A phenylalanine on a loop is the most distinctive feature of this site: a large, greasy ring on a protein surface, offering a binder something to cover. It belongs to the type VI secretion system tip protein TssI/VgrG from an unclassified Pseudomonas, and the sequence shown may be only one domain of it. Every structure and every binding outcome here is computed; nothing has been measured.

Target sequence: MLNTADRASFTLEIAGLEHDFRVLAFTAKESISRPFSVRIELVSERANLELDDLLHRLAFLKIDADGHGFHGQIGEVAQGDSGKRFTHYFIQLVPSLKRLEYRRNHRIFQGKTVPDIIALVLKDHAIFSNGFAFRLREPCKPRDYCTQYQETDLHFVRRLCEEEGIHFHFQHSPDEHLLVFAD

The phenylalanine is the target's Phe10. Nearby lie the target's Phe26, Ile63 and Phe70, also apolar. Alongside runs a strand, from Leu24 to Ser31, whose edge can pair with a strand from a partner. Charged residues, among them Arg7, Lys29 and Glu41, surround the greasy patch.

The binder is a 70-residue minibinder.

Starting design: MDDELTITVEPDDDGDGTYTITLDYRDSDPSDSEIFLLGAQIASRAFEEDGFTEYTFRFRDGRLEIILSR

The predicted pose of the binder on its target:
């Protein structure tokens, strides 16, 4: 008889933090060309945890021992109901790309391809070349003139992708989530 | 997870081109990881073959629900 205590179960890893969270449930939403969102319901034997210590930490919802899971940054945290032994907590994992939703810009780019423009926008948000990849079958032509106007950085990136027939998605691993652009 | 696993695909009630996939296993006892990984394979194929652009995985108490949208 297999020992049920040794069966794989979902676990949460939070960078730089020891915790006793147990994963009860999750809802993971992924859309082509949009930031993902993973909402996780947790229990802990500790009530009244300092929620600000969790915010912005990198975390990985581990599905199995082979590295499958969802990696992101903790963007929302809440404490739920407390019972005699357990307190419920809720967290949300989002990609670094989510930061682009919170910044608007007005910019003109000349003589640059869409991948070059996107790389510059991502760099402004500290998403460097090891955090994204372009896997395109055809090279993009430089645009003589490209304007970001009255829109968030995310809206701008998504619009440029749509114009060029580029889509994006995420590839998750225990230590990172790679933003992948493809056509 | 052979023919002991039933996969149900139903259109959403409001007819907006979304579908819900419910994994229903009968005589097997798959782990939570096995249930999720099978669901991920189903979602991946739907993206490649059927033009879906969004999926939502809801996992609770050994049950996986997959909602697909075009």
């Amino acid at each position: 008889m297999l020992n049920t205590a040794d069966r794989a179960s979902f676990t949460l890893e939070i960078a730089g933090l020891e915790h006793d969270f147990r994963v009860l449930a999750f809802t993971a939403k992924e859309s082509i060309s949009r930031p993902f969102s993973v909402r996780i319901e947790l229990v802990s034997e500790r009530a009244n945890l300092e929620l600000d210590d969790l915010l912005h930490r990198l975390a990985f919802l581990k599905i199995d021992a082979d590295g499958h899971g969802f990696h992101g940054q903790i963007g929302e945290v809440a404490q739920g109901d407390s019972g005699k032994r357990f307190t419920h907590y809720f967290i949300q994992l989002v990609p670094s790309l989510k930061r682009l939703e919170y910044r608007r810009n007005h910019r003109i780019f000349q003589g640059k391809t869409v991948p070059d423009i996107i790389a510059l926008v991502l760099k402004d948000h500290a998403i460097f070349s090891n955090g994204f990849a372009f896997r395109l079958r055809e090279p993009c032509k430089p645009r003589d003139y490209c304007t970001q106007y009255q829109e968030t950085d995310l809206h701008f990136v998504r619009r440029l992708c749509e114009e060029e027939g580029i889509h994006f998605h995420f590839q998750h691993s225990p230590d990172e989530h790679l933003l992948v652009f493809a056509d | 997870m052979d023919d002991e696993l039933t996969i149900t695909v139903e259109p959403d009630d409001d007819g907006d081109g979304t579908y819900t996939i419910t994994l229903d296993y009968r005589d097997s006892d798959p782990s939570d990881s096995e249930i999720f990984l099978l669901g991920a394979q189903i979602a991946s194929r739907a993206f490649e073959e059927d033009g879906f652009t969004e999926y939502t995985f809801r996992f609770r108490d050994g049950r996986l629900e997959i909602i697909l949208s075009r």

It meets the target with one helix and one strand. On the helix, the binder's Phe36 covers Phe10, Phe26, Ile63 and Phe70, while Asp32, Ser33, Leu37 and Phe47 make smaller contacts. On the strand, Thr53, Tyr55, Phe57 and Phe59 pair backbone to backbone with the target, Phe59 also covers Phe10 and Phe26, and Glu54 and Arg60 form salt bridges with Lys29 and Glu41. This design is the first template. Each mutant is compared with the template of the moment and replaces it only if it is predicted to be better.

## Leucine in place of Gly62

Once leucine replaces Gly62, binding is expected to decrease relative to the template, by a clear margin. Gly62 sits in a binder loop near the end of the chain and has no steady contact with the target; neither does the leucine. The modelled change lies elsewhere: the side chain of Ser33 gives up its hydrogen bond to the backbone of the target's Ile63 and rests against Asp64 instead. That lost bond may contribute to the drop. The template stays.

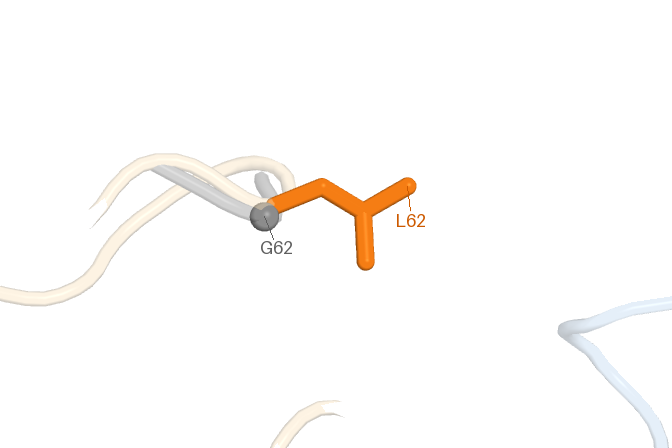
Leucine in place of Gly62, with the old side chain in gray and the new one in orange; no target residue is close enough to be drawn in blue. In every panel, a dashed line is a polar contact in that particular model; the discussion ignores those that don't recur across predictions.

## Histidine for Phe36, alanine for Glu54, lysine for Arg58

This triple substitution is predicted to reduce affinity for the target severely. In the template, Phe36 fills the greasy patch, Glu54 pairs with Lys29 and hydrogen-bonds to Ser31, and Arg58 lies against Thr27. The mutant's pose is too uncertain to read new contacts from. Alanine cannot carry the charge that Glu54 offers Lys29, which probably hurts, but the three effects cannot be separated. The template stays.

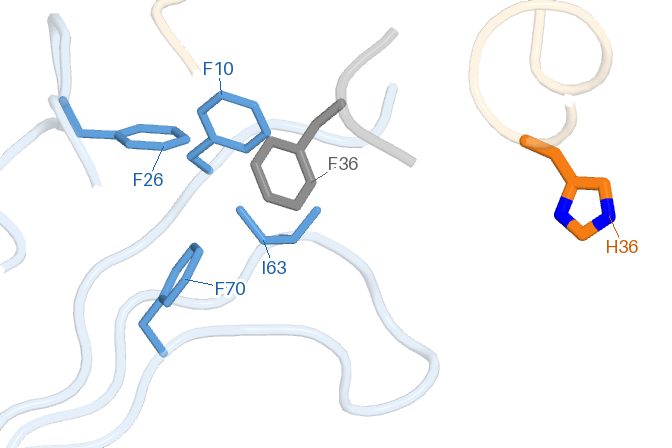
Histidine in place of Phe36, laid onto the earlier design's pose, with the target's Phe10, Phe26, Ile63 and Phe70.

## Threonine for Ser31, tryptophan for Phe59, glutamate for Arg60

Applied together, these three substitutions yield a much looser predicted binder. Ser31, in a loop, makes only fleeting contact with the target's Arg7. Phe59, on the strand, covers Phe10 and Phe26, and its neighbor Arg60 pairs with the target's Glu41. The model gives no reliable placement for the mutant. Glutamate at position 60 would put negative charge near negative Glu41, a likely source of repulsion, though the blame may be shared. The template stays.

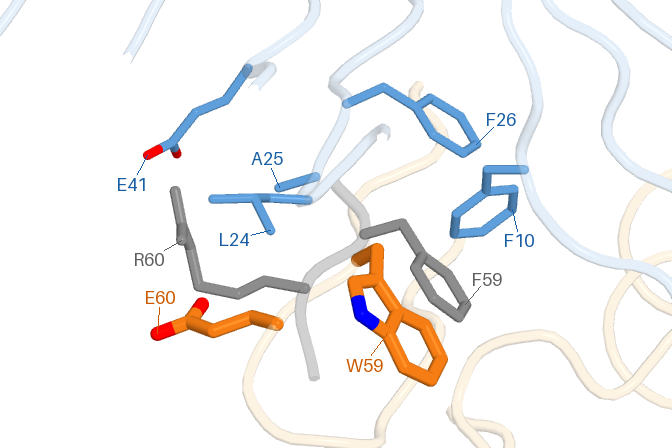
Tryptophan in place of Phe59 and glutamate in place of Arg60, with the target's Phe10, Leu24, Ala25, Phe26 and Glu41.

## Glutamine for Phe36, leucine for Phe59, serine for Arg60

With these three changes, the binder appears, in the model, to bind the target far less tightly. Two aromatic rings that cover Phe10 and Phe26 disappear at once, along with the positive charge facing Glu41. How the mutant would sit on the target is unclear. Polar glutamine is probably a poor replacement for Phe36 against so many apolar neighbors, but this mutant doesn't show which substitution costs most. The template stays.

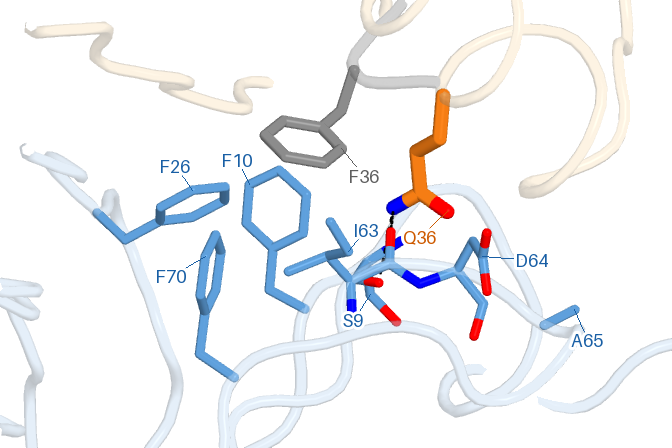
Glutamine in place of Phe36, with the target's Ser9, Phe10, Phe26, Ile63, Asp64, Ala65 and Phe70.

## Asparagine in place of Phe36

For asparagine in place of Phe36, the predicted affinity change is a large loss. This time the substitution stands alone, so the loss belongs to position 36. Phenylalanine there touches Phe10, Phe26, Ile63 and Phe70, all apolar. Asparagine is smaller and polar, so it likely cannot replace that greasy contact. The predicted pose is itself no longer dependable. The template stays.

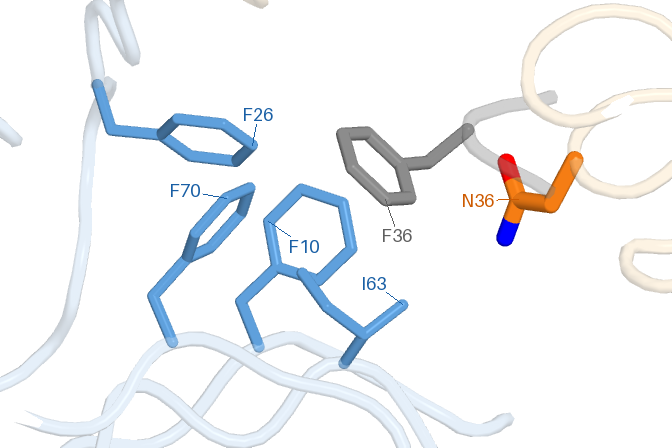
Asparagine in place of Phe36, laid onto the earlier design's pose, with the target's Phe10, Phe26, Ile63 and Phe70.

## Threonine for Ser31, lysine for Ser33, methionine for Phe57

Under this trio, the binder's predicted affinity moves sharply downward. Yet the modelled contacts look respectable. Lys33 exchanges the serine's hydrogen bond to the Ile63 backbone for a salt bridge with the target's Asp66. Met57 keeps the backbone pairing with Ala28 and now touches Phe26, while Asp32 reaches Ala8. Thr31 has no lasting contact. Nothing in this list accounts for so large a loss, a reminder that a new salt bridge doesn't guarantee a better binder. The template stays.

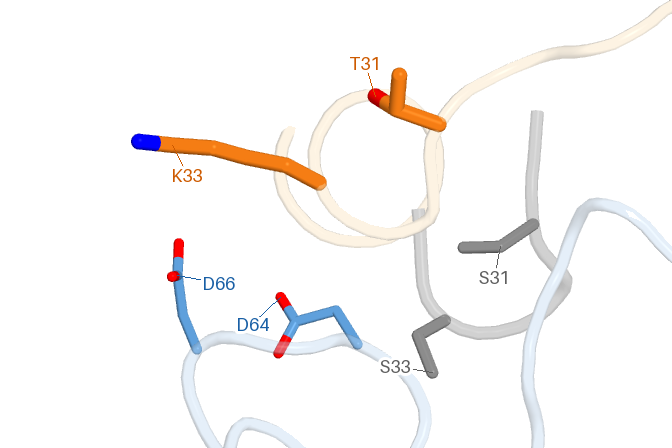
Lysine in place of Ser33 and threonine in place of Ser31, the old binder laid onto the new pose, with the target's Asp64 and Asp66.

## Glutamine for Asp32, valine for Thr53, isoleucine for Glu54

Once these three substitutions are in place, binding is expected to fall far below the template's. Asp32, on the helix, rests against Phe10. Thr53, on the strand, pairs with Ile32, and Glu54 beside it engages Lys29 and Ser31. The mutant has no trustworthy pose, so its own contacts remain unknown. Isoleucine has no charge to offer Lys29, a plausible part of the loss, but the other two changes may matter too. The template stays.

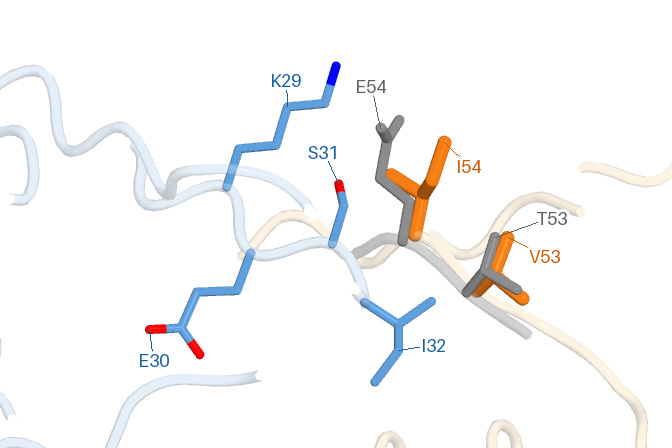
Isoleucine in place of Glu54 and valine in place of Thr53, with the target's Lys29, Glu30, Ser31 and Ile32.

## Leucine for Phe36, tyrosine for Phe47, serine for Tyr55

This combination is predicted to reduce affinity for the target, plainly though not drastically. Leu36 still covers Phe26 and Ile63 but no longer reaches Phe10 or Phe70. Tyr47 loses the contact Phe47 has with Ile32, and Ser55 keeps its backbone pairing with Glu30 but not the side-chain contacts of Tyr55. Leu37 gains Ile63. Taken together, the smaller side chains at 36 and 55 probably cover less of the target; their separate costs are unknown. The template stays.

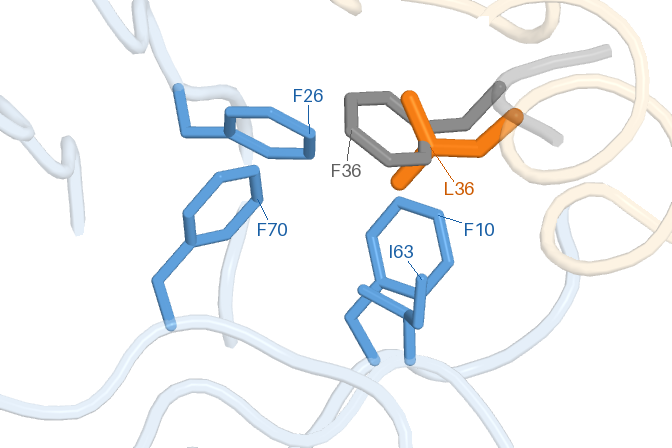
Leucine in place of Phe36, with the target's Phe10, Phe26, Ile63 and Phe70.

## Tryptophan in place of Phe57

Tryptophan at position 57, applied to this binder, yields a much looser predicted binder of the target. Phe57 sits mid-strand, and its one listed contact is backbone pairing with Ala28, which doesn't depend directly on the side chain. The contacts therefore don't explain the loss, and the mutant's pose is uncertain. Tryptophan's greater bulk may simply be hard to accommodate here. The template stays.

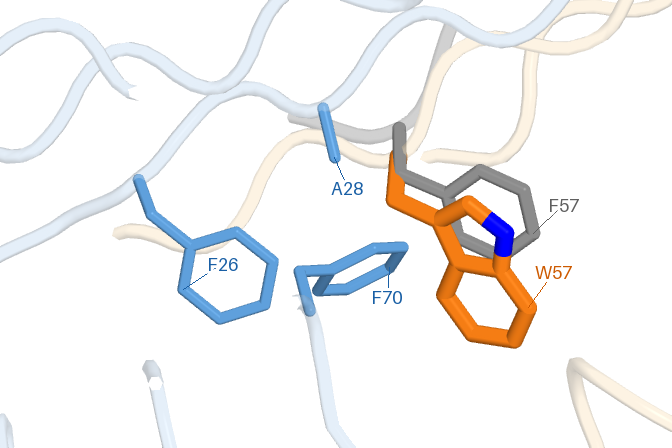
Tryptophan in place of Phe57, with the target's Phe26, Ala28 and Phe70.

## Histidine in place of Phe59

With histidine in place of Phe59, the binder appears to bind far less tightly, according to the prediction. Phe59 covers Phe10 and Phe26 while its backbone pairs with Phe26. Histidine is still aromatic, but more polar, and that probably suits two greasy phenylalanines poorly. The model doesn't settle on a pose for it. As the only change, it places the loss at position 59. The template stays.

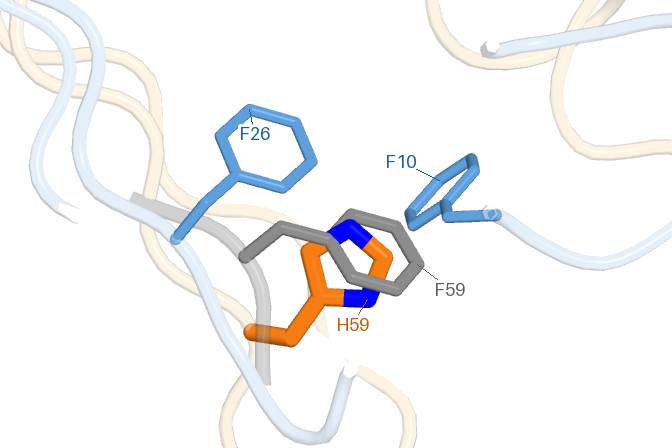
Histidine in place of Phe59, laid onto the earlier design's pose, with the target's Phe10 and Phe26.

## Alanine in place of Pro30

For alanine in place of Pro30, the predicted affinity change is a large gain. Pro30 lies in the loop before the helix and has no steady contact with the target. Alanine's backbone hydrogen-bonds to Arg7. Proline lacks the backbone N–H that alanine has, so the swap may give this loop more ways to bond. Ser33 loses its hydrogen bond to the Ile63 backbone, evidently an affordable price here. This mutant becomes the new template.

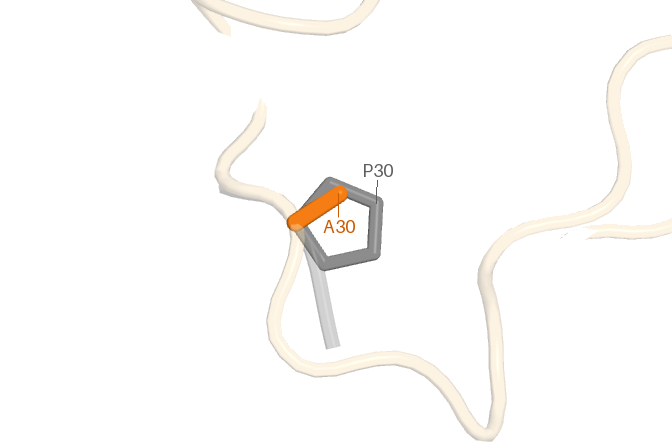
Alanine in place of Pro30; no target residue is close enough to be drawn.

## Glutamate for Ser31, histidine for Phe36, tyrosine for Phe59

Under these three substitutions, predicted affinity moves far downward from the new template. There, Phe36 covers Ile63 and Phe70, while Phe59 still covers Phe10 and Phe26. Both gain polarity in the mutant, which likely weakens their fit to apolar neighbors. Its pose can't be relied on, and the share owed to Glu31 can't be told apart. The template, with Ala30, stays.

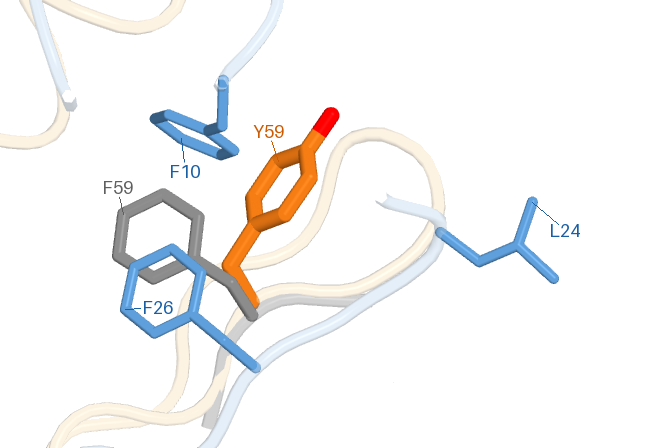
Tyrosine in place of Phe59, with the target's Phe10, Leu24 and Phe26.

## Arginine for Ser33, methionine for Phe36, leucine for Arg60

Once this trio is introduced, binding is expected to decrease greatly relative to the template. Ser33 now rests against Ile63, Phe36 covers Ile63 and Phe70, and Arg60 pairs with Glu41. Leucine cannot keep that last salt bridge, a probable cost. Methionine is apolar but not aromatic; whether it hurts by itself remains open, as the mutant has no clear pose. The template stays.

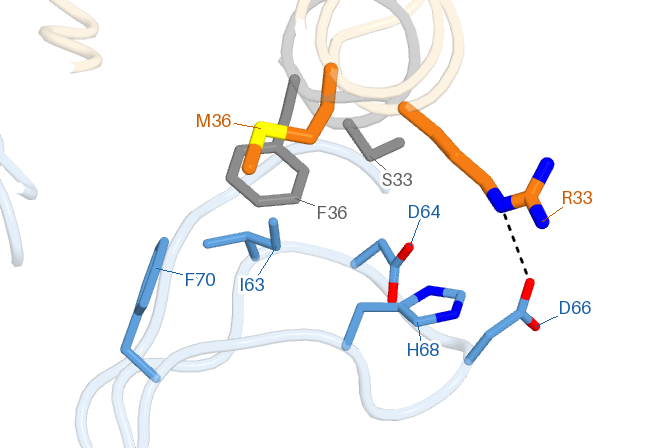
Arginine in place of Ser33 and methionine in place of Phe36, with the target's Ile63, Asp64, Asp66, His68 and Phe70.

## Glutamine in place of Phe59

The glutamine substitution at Phe59 is predicted to reduce affinity for the target severely. On paper, little changes: Gln59 still touches Phe10 and Phe26 and keeps its backbone pairing with Phe26, and Ser33 even regains its hydrogen bond to the Ile63 backbone. A contact list records who touches whom, not how well they suit each other. A polar side chain against two phenylalanines is probably a weaker match. The template stays.

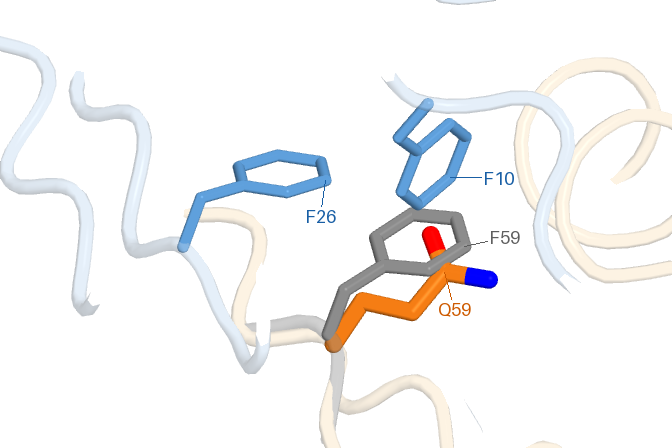
Glutamine in place of Phe59, with the target's Phe10 and Phe26.

## Proline for Asp29, threonine for Arg58, leucine for Gly62

Applied together, these three substitutions yield a tighter predicted binder, by a clear margin. Asp29 paired with Arg7 in the starting design but has no steady contact in the current template, and Pro29 has none either. Thr58 replaces Arg58's packing against Thr27 with a hydrogen bond to it, perhaps a small help. Leu62 just grazes Arg7. Leucine at 62 looked harmful alone in the first template, so its effect here may depend on its company. The trio becomes the new template.

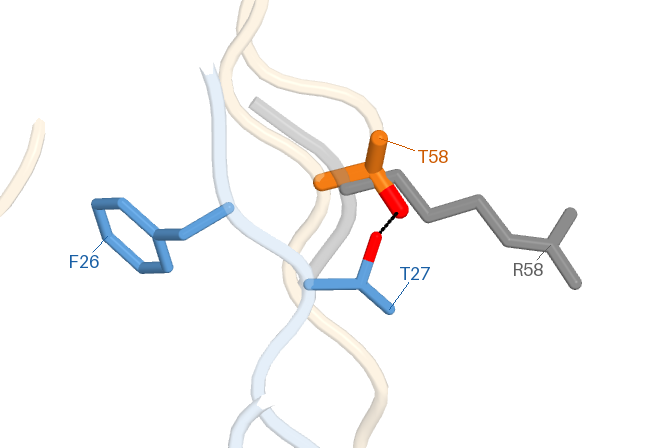
Threonine in place of Arg58, with the target's Phe26 and Thr27.

## Asparagine for Asp32, isoleucine for Thr56, methionine for Phe57

With these three changes, the binder appears to bind the target about as tightly as the template, again by prediction. Asn32 still rests against Phe10, and its side chain adds a hydrogen bond to the backbone of Ala8. Ile56 settles on Lys29, and Met57 keeps the backbone pairing with Ala28. The extra contacts bring no visible gain, and opposing effects could be hidden in the total. The template stays.

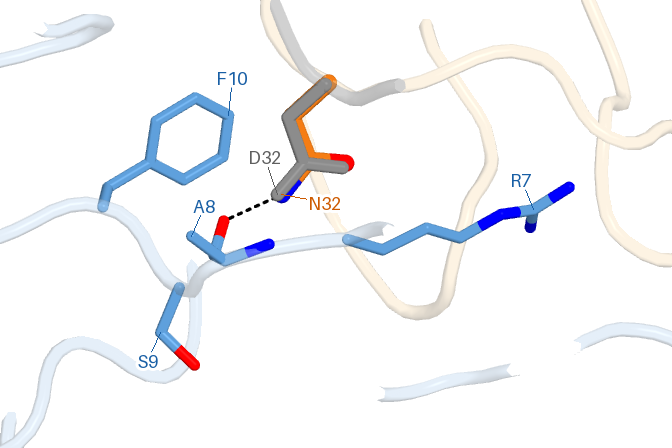
Asparagine in place of Asp32, with the target's Arg7, Ala8, Ser9 and Phe10.

## The best design and what this target wants

The best design is therefore the template carrying Pro29, Ala30, Thr58 and Leu62, predicted to bind far better than the start.

Final design: MDDELTITVEPDDDGDGTYTITLDYRDSPASDSEIFLLGAQIASRAFEEDGFTEYTFTFRDLRLEIILSR

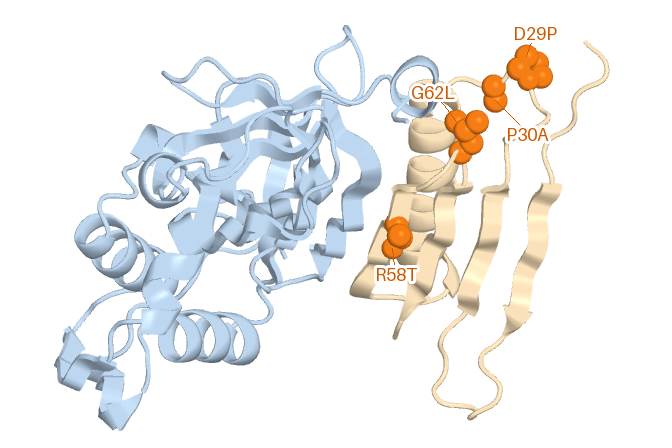
The whole final complex, with the target in pale blue, the binder in pale orange, and the side chains that differ from the start as orange spheres.

The predictions favor a binder that keeps large aromatic side chains on the greasy patch. Positions 36 and 59 carry it, and phenylalanine is the best choice tried at both. Asparagine at 36, and histidine or glutamine at 59, are each costly alone; the other replacements there were tested only in losing combinations. Polar side chains are the ones to avoid.

Along the strand, the predictions favor keeping the backbone pairing, with glutamate at 54 facing Lys29 and arginine at 60 facing Glu41. Every mutant lacking either charge does worse, though always with other changes present. Position 57 should not take tryptophan; methionine is tolerated in one combination and present in a losing one. Threonine at 58 is acceptable in the best design.

In the loop before the helix, alanine at 30 is the clearest single improvement, and proline is best avoided there. Leucine at 62 depends on context. Finally, added contacts are not proof of added affinity: lysine at 33 gains a salt bridge in a mutant that loses badly.